Nanobody variants against a DUF402 domain-containing protein

The target was a DUF402 domain-containing protein from Bacillota.

Target sequence: MKKRFANAVKEGINEYYIKRVEEKYFNGYICLVKMKNVKKPWIVKDDELEDCILDENYEWLEIYPDNEKYAITAMFDDNNNLIEWYFDMIKTNGVENGVPYIYDLYLDLVIKSNGKEVVLDEDELKEALNNRDISKDDFNMAYKTMKKIQDKYRNNLGELIELTNKLYKEL

Starting nanobody, numbered sequentially along the chain: QVQLVESGGGLVRTGGSLRLSCAASGSIYFDSRFKWYRQAPGLQREWIATIYSEDMARYASSVEGRFTGSRENEETVYLYLNNLEPEDTAVYYCEVRNKYSPEPYWGQGTQVTVSS

A model of the two together, with the target as the first chain:
């Protein structure tokens, strides 16, 4: 299992800001990353559709809720339009020298701005279990967490949009 | 679009060694990960190694200690096959996926044949 810190994605030079948020609606850390001097855009292909998720002046809002088994990256284009949310399933999170981090459980859920769901890295999670890099409990927790996220937002994307916009405004 | 080319396969005697290469062209992100698979005749494709954007690799237990992966740069990875045995005979495939993309890219494979 690998520790991954906030603002870990590098394609150019990132401008970023980390903030602790303690509000009735949310307790945790956020990291807003603005992409600068991008060398090449990142294009994601899904069923012959292409979405650019990283280019010059795109922003990624990383969201690290306290006491949750996931972290969120909300991706915005250069016109502040939401592209998608990327949910990492995690074993645990923490903070080191003011920088939030996670211990990743491989399994990821993408929720596109249109509400389409994409599950990523199921093969990596299964490989890790079979190779005894994670426990059966960790494996089951990853899927349980993903199902909870899906149940919460599948018919209520507006709640996720509202959370994202409130956290963005904290910066 | 990404194209992958594996190379370095061939015929080798038991106990021998080979180096496989996988070279990618196209849109590869720094946060990509390469995987090596193999497929022996009549068997399912088997995961054997994953090579990350950092100095980290994971190996299937069946090859750990004999096979070593390395990454030269964002576009090129190697797999060093040591102390080869006849059961290592297979077509070896390279696969790359960017972290945020659902679809992997695959090479055509390179044949490794280990004679007794």
């Amino acid at each position: 299992m690998k520790k991954r810190f906030a603002n870990a994605v590098k394609e150019g030079i990132n401008e970023y800001y980390i903030k602790r948020v303690e509000e009735k609606y949310f307790n945790g850390y956020i990291c807003l990353v603005k992409m600068k001097n991008v060398k090449k855009p990142w294009i994601v292909k899904d069923d012959e559709l292409e979405d650019c998720i990283l280019d010059e002046n795109y922003e990624w809002l990383e969201i690290y809720p306290d006491n949750e088994k996931y972290a969120i990256t909300a991706m915005f284009d250069d016109n502040n339009n939401l592209i998608e949310w990327y949910f990492d399933m995690i074993k645990t999170n923490g903070v080191e020298n003011g920088v939030p981090y996670i211990y990743d459980l491989y399994l990821d859920l993408v929720i596109k701005s249109n509400g389409k769901e994409v599950v990523l890295d199921e093969d990596e999670l299964k490989e890790a279990l079979n190779n005894r890099d994670i426990s059966k409990d960790d494996f089951n927790m990853a899927y349980k967490t993903m199902k909870k996220i899906q149940d919460k937002y599948r018919n209520n994307l507006g709640e996720l949009i509202e959370l994202t916009n409130k956290l963005y405004k904290e910066l | 679009q990404v194209q992958l080319v594996e190379s370095g396969g061939g015929l080798v005697r038991t106990g021998g060694s080979l180096r496989l290469s996988c070279a990618a062209s196209g849109s590869i992100y720094f946060d990509s990960r390469f995987k090596w698979y193999r497929q022996a005749p009549g068997l399912q494709r088997e995961w054997i190694a994953t090579i990350y954007s950092e100095d980290m690799a994971r190996y299937a237990s069946s090859v750990e200690g004999r096979f070593t992966g390395s990454r030269e740069n964002e576009e090129t990875v190697y797999l060093y096959l040591n102390n080869l045995e006849p059961e290592d005979t297979a077509v070896y495939y390279c696969e790359v996926r960017n972290k945020y993309s659902p679809e992997p890219y695959w090479g055509q494979g390179t044949q490794v044949t280990v004679s007794s």

All structures and effects on binding described here were predicted by a model, and none was measured in the laboratory.

1. The swap S101A, made in CDR3 of the starting template, had a negative predicted effect. The serine had only grazed target V44, K45 and L120, yet with alanine the model could not place the nanobody reliably. Such light contacts did not explain the loss. The template kept S101.

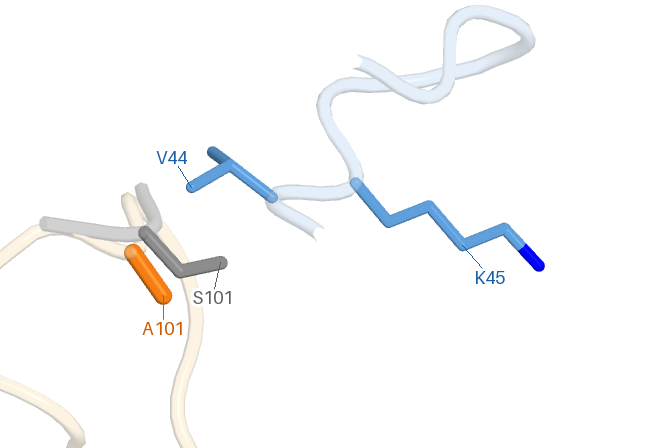
S101A beside target V44 and K45, with the old side chain in gray, the new one in orange and target residues in blue. Each close-up shows one of several predicted models, with close polar atoms joined by dashes; some don't hold up in repeat predictions, and the text doesn't count them.

2. Y29M with R97A made the nanobody far less likely to bind, by the model. In the template, Y29 of CDR1 lay against target W42 and hydrogen-bonded to the backbone of target I43, while R97 of CDR3 formed a salt bridge with target D121. The variant had no dependable pose. Losing either the aromatic side chain or the charge could have been responsible, and neither swap was kept.

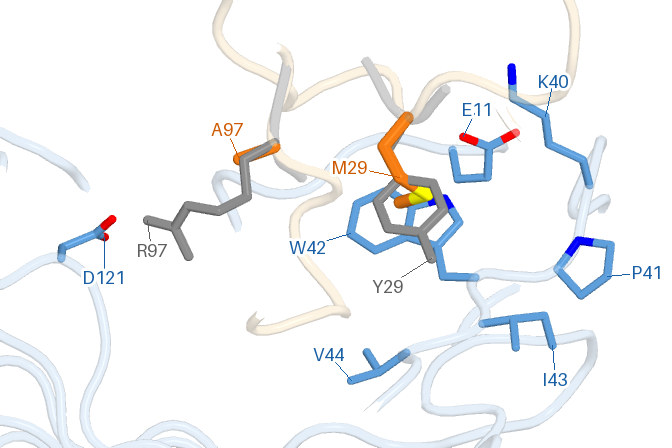
Y29M and R97A, laid onto the template's pose, near target W42, I43 and D121.

3. For R33N with Y52R, the predicted effect was negative. Binder R33 had formed salt bridges with target D121 and E124, whereas Y52 only brushed target Y106 and E124. The variant's placement was uncertain, suggesting that an arginine at 52 could not stand in for the one at 33, although the swaps were not tested separately. Both were dropped.

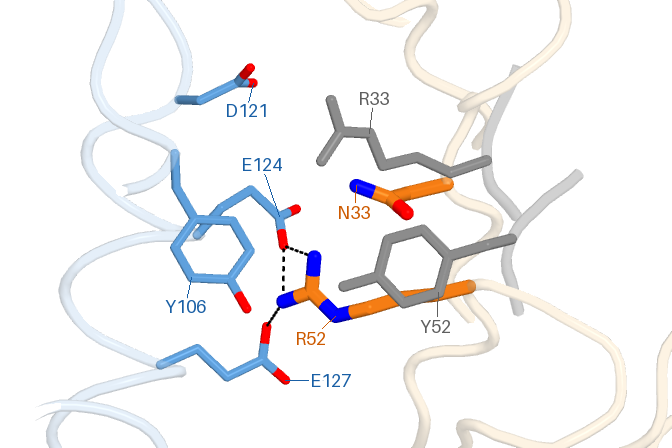
R33N and Y52R with target Y106, D121, E124 and E127.

4. R97L alone left the nanobody less likely to bind, by the model, and was discarded. Leucine could not reproduce the arginine's salt bridge to target D121, and no clear binding mode emerged. This acidic part of the target probably favored a positive side chain, which was also consistent with variant 2.

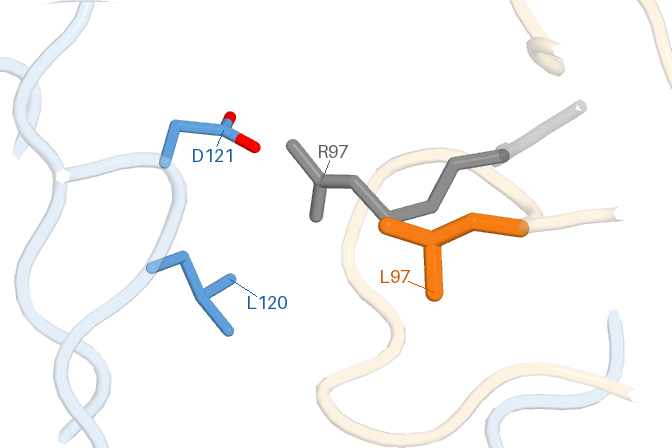
R97L next to target L120 and D121.

5. Y29W had a strongly negative predicted effect. The tyrosine had rested on target W42 and bonded to the I43 backbone, but with tryptophan the model found no convincing arrangement. An aromatic ring was evidently not enough: the larger one may have fitted poorly, and it lacked the hydroxyl. Y29 stayed.

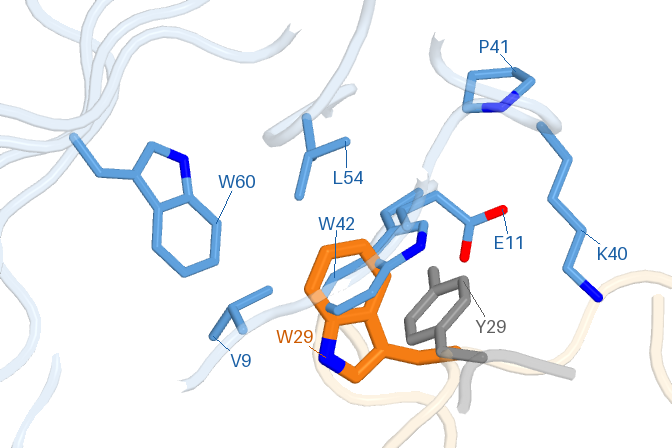
Y29W, laid onto the template's pose, among target E11, K40, P41 and W42.

6. With R58Y in CDR2, the nanobody became more likely to bind, by the model. The arginine had formed salt bridges with target E127 and D133. Tyrosine instead hydrogen-bonded to target Y106 and D133 and lay against E127, A128, N131 and D133. Elsewhere, binder Y52 settled against target Y106, and binder E103 bonded to the backbone of target D47. A broad ring with a polar tip seemed to suit this patch better than a charge did. This variant became the template.

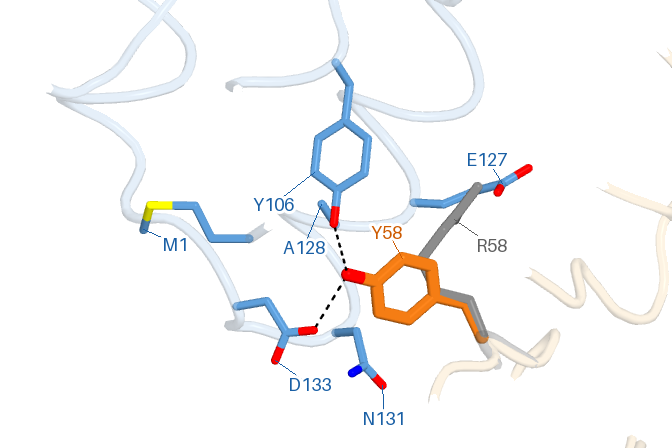
R58Y near target Y106, E127, A128, N131 and D133, with the old binder laid onto the new pose.

7. Pairing Y29V with Y100H gave a strongly negative predicted effect. Both tyrosines had touched target W42, and Y100 of CDR3 also sat among target V9, I53, W60, M75 and Y86. The variant could not be positioned with confidence. Smaller side chains probably covered this hydrophobic region less well, though the cost of each swap was unknown. The template was unchanged.

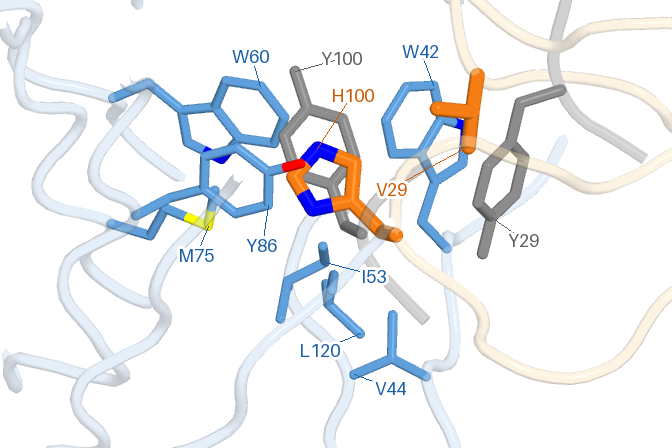
Y29V and Y100H with target W42, I53, W60, M75 and Y86.

8. The predicted effect of F30S in CDR1 was positive. Phenylalanine had leaned on target A8, V9, K10 and W42, while serine only skimmed V9, K10 and W42. The backbone of binder Y59 gained a hydrogen bond to target N131, and binder P102 lost contact with target V118. The contacts offered no clear reason for the gain, though the bulky ring may have hindered seating. S30 entered the template.

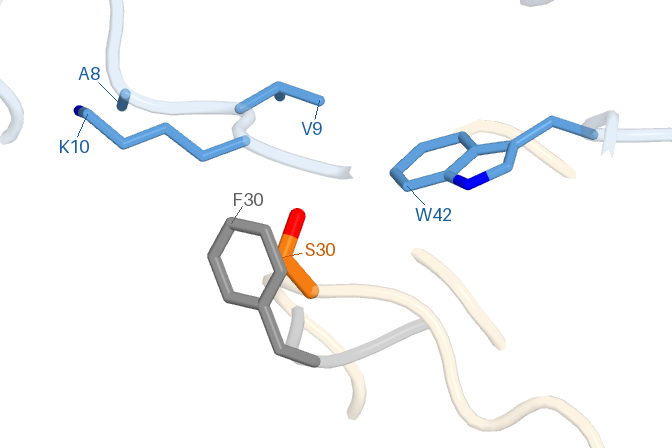
F30S alongside target A8, V9, K10 and W42.

9. S30A with N98I produced a variant less likely to bind, by the model. A30 made no lasting contact, while I98 reached target W42, which the asparagine had not. Binder R33 and R97 gained salt bridges, but backbone hydrogen bonds from binder Y59 to target N131 and from binder K99 to target Y86 disappeared. The new contacts apparently did not offset the losses, and both swaps were dropped.

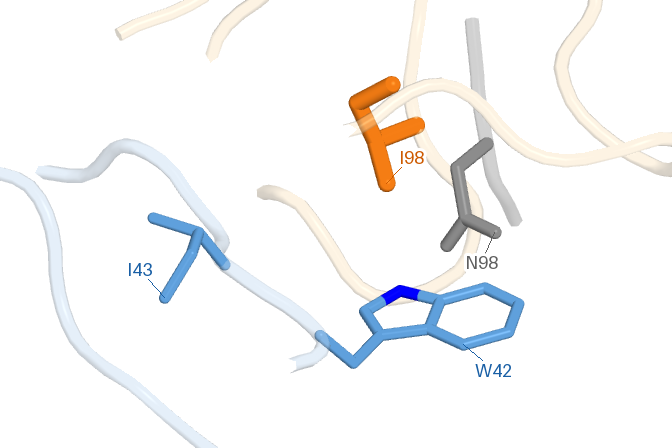
N98I near target W42 and I43.

10. Y100N made the nanobody far less likely to bind, by the model. The tyrosine had nestled among target V9, W42, I53, W60, M75 and Y86, and asparagine yielded no trustworthy pose. A short polar amide is a poor match for such aromatic and aliphatic neighbors. This single swap pointed to Y100 as an anchor, and the template retained it.

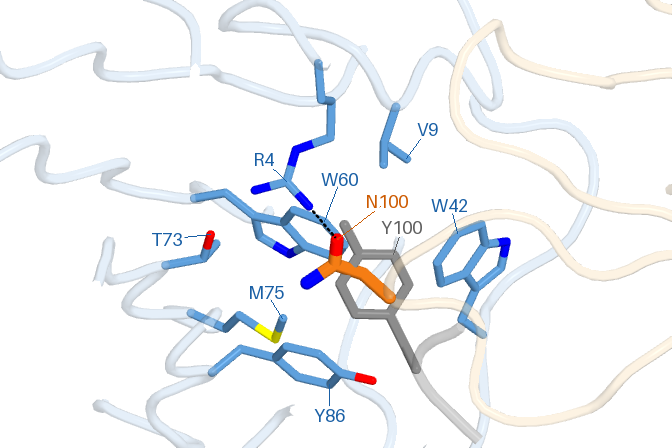
Y100N among target V9, W42, W60, M75 and Y86.

11. For S30T, the predicted effect was about neutral. Threonine brushed target K10 and W42 much as serine had, without the faint contact to V9. The position appeared to tolerate either small hydroxyl-bearing residue, and the template kept serine.

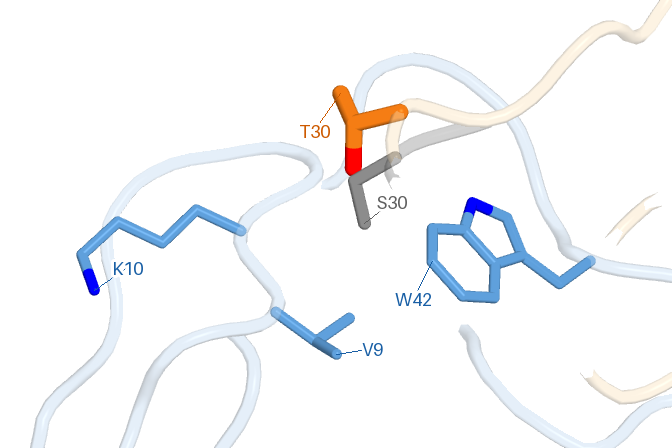
S30T beside target V9, K10 and W42.

12. Y59N in CDR2 had a negative predicted effect and was not adopted. The backbone hydrogen bond to target N131 gave way to a faint touch. Neighboring binder Y58 also came away from target E127 and A128, as did binder E103 from target K45. Although Y59 bonded through its backbone, its side chain may have helped hold this stretch against the target helix.

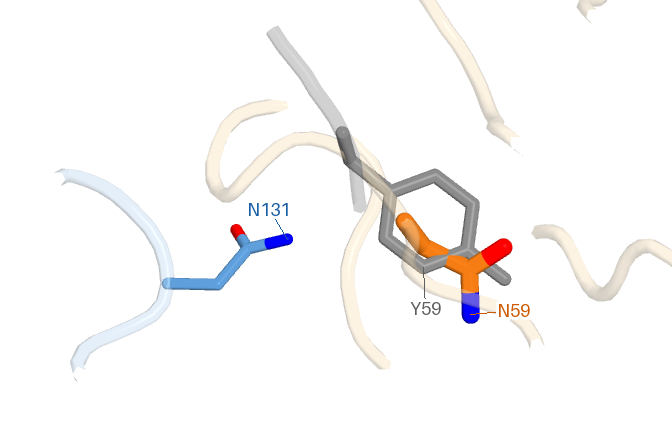
Y59N next to target N131.

13. A variant with M56F and Y100F was far less likely to bind, by the model. Binder residue 56 kept target M1 but exchanged Y106 for K2. F100 retained the tyrosine's neighbors except target V9. Binder K99 moved near the like-charged target K2, and binder Y59 lost its bond to target N131. These modest changes did not fully explain so large a drop or assign it to either swap. Neither was kept.

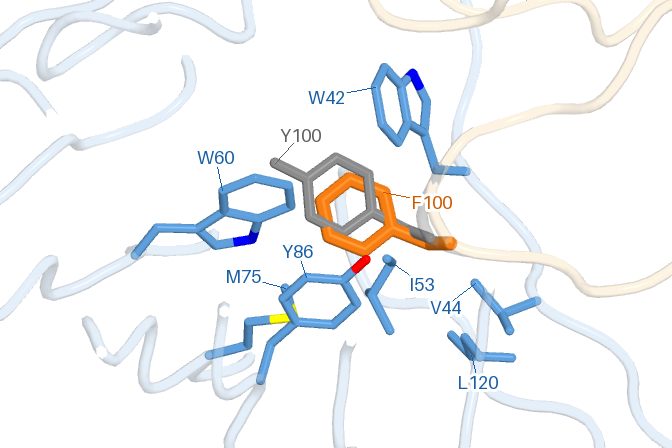
Y100F with target W42, I53, W60, M75 and Y86.

14. Together, S101D and P102A had a negative predicted effect. D101 touched target V44 as serine had. A102 kept the proline's contact with target D46, lost L120 and added a backbone-to-backbone hydrogen bond with K45. Meanwhile, binder K99 lost its salt bridge to target D104, and binder E103 left target K45. An added negative charge may have been unwelcome on this acid-rich surface, but it was not tested alone. The template stood.

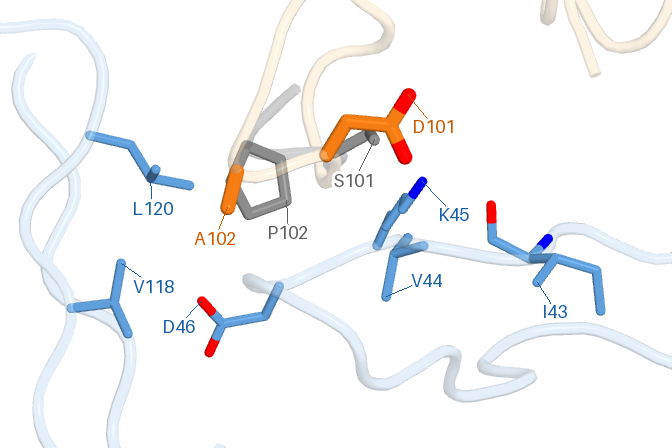
S101D and P102A along target V44, K45, D46 and L120.

15. The predicted effect of K35Y with E103H was strongly negative. Binder K35 had formed salt bridges with E124 and E127 on a target helix, whereas tyrosine only touched and hydrogen-bonded to E124. H103 lost the glutamate's contact with target K45, and binder Y58 lifted off target E127 and A128. Removing a positive charge opposite the acidic helix was a plausible cause, though H103 may have contributed. Both swaps were discarded.

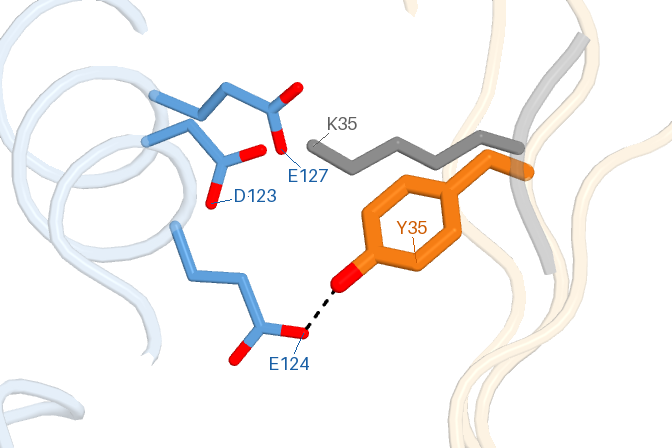
K35Y facing target D123, E124 and E127.

16. Y59I with Y100F left the nanobody far less likely to bind, by the model, and was set aside. I59 lost the backbone bond to target N131, and F100 no longer reached target V9 or I53. The pose shifted, moving binder Y29 from target W42 to R4, A8 and V9, and separating framework W47 from target E127. Both variants containing F100 fared poorly, hinting that the tyrosine hydroxyl mattered, but each carried another swap.

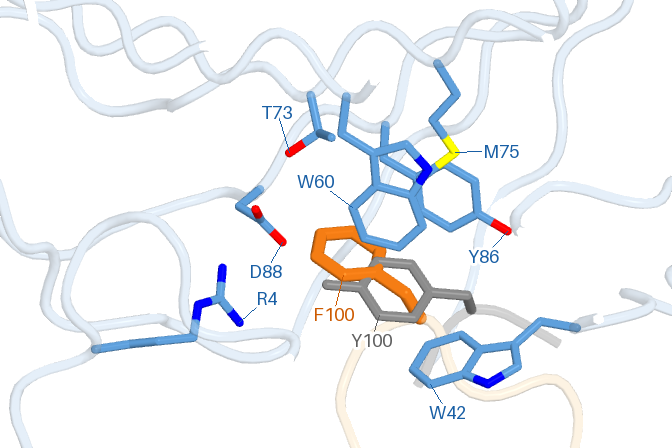
Y100F near target R4, W42, W60, M75, Y86 and D88.

17. Combining M56Y with P102A had a positive predicted effect. Methionine had touched target M1 and Y106; tyrosine lay against K2 and Y106 and hydrogen-bonded to the latter. A102 again gave up target L120 and paired with the K45 backbone, now joined there by binder S101 and E103, although binder Y58 lost contact with target E127. Unlike proline, alanine has a backbone NH, which may have helped CDR3 pair with this target strand. Neither swap could be credited alone, and both entered the template.

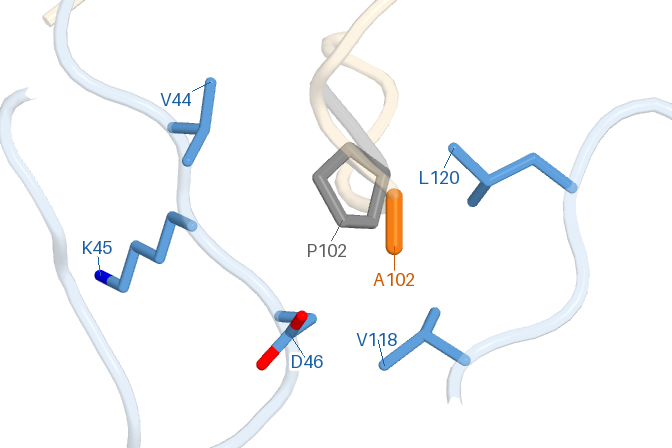
P102A beside target V44, K45, D46, V118 and L120.

18. With N98Q and P104G, the nanobody was more likely to bind, by the model, and both swaps were kept. Residue 98 had no stable target contact before or after, and G104 gained only a light touch on target K45. Elsewhere, binder S27 met target K40, and binder Y29 and S30 engaged target E11. Hydrogen bonds to target I43 and Y86 were lost, as was binder K35's salt bridge to target E124. The benefit was probably indirect, perhaps through the shape of CDR3.

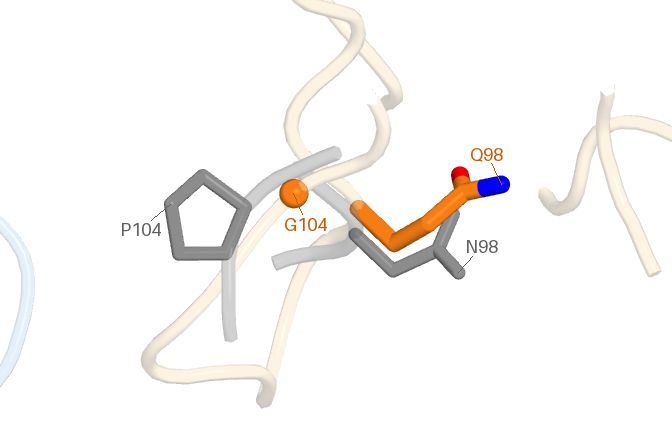
N98Q and P104G, with no target residue close enough to be drawn.

Variant 18 was the best overall and, by the model, far more likely to bind than the starting nanobody. It carried F30S, M56Y, R58Y, N98Q, P102A and P104G, and its interface was predicted with confidence.

Final sequence: QVQLVESGGGLVRTGGSLRLSCAASGSIYSDSRFKWYRQAPGLQREWIATIYSEDYAYYASSVEGRFTGSRENEETVYLYLNNLEPEDTAVYYCEVRQKYSAEGYWGQGTQVTVSS

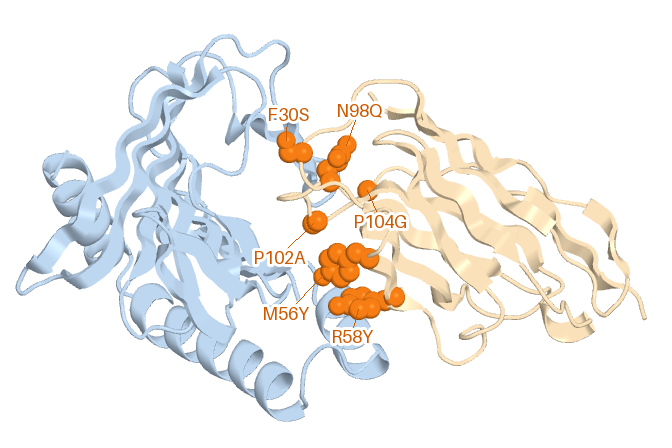
The final complex, with the target in pale blue, the nanobody in pale orange and side chains that differ from the start as orange spheres.

The predictions favored a binder with tyrosine at 100, set among target V9, W42, I53, W60, M75 and Y86, and tyrosine at 29 against target W42. Every variant that replaced either fared much worse, even with another aromatic residue. They also favored positive side chains at binder 33, 35 and 97, opposite the acidic run of target D121, D123, E124 and E127.

In CDR2, the preferred design used tyrosines at 56 and 58 for both ring contact and hydrogen bonds around target Y106 and D133, and retained Y59 beside target N131. Binder position 30 did best with a small polar residue. In CDR3, the model favored S101 and A102 along the backbone of target K45, with Q98 and G104 nearby, although the swaps at 56, 98, 102 and 104 were supported only in pairs. The changes to avoid, by these predictions, were replacing the anchoring tyrosines, removing the positive charges facing the acidic run, returning a bulky ring to position 30 and giving up the serine at 101.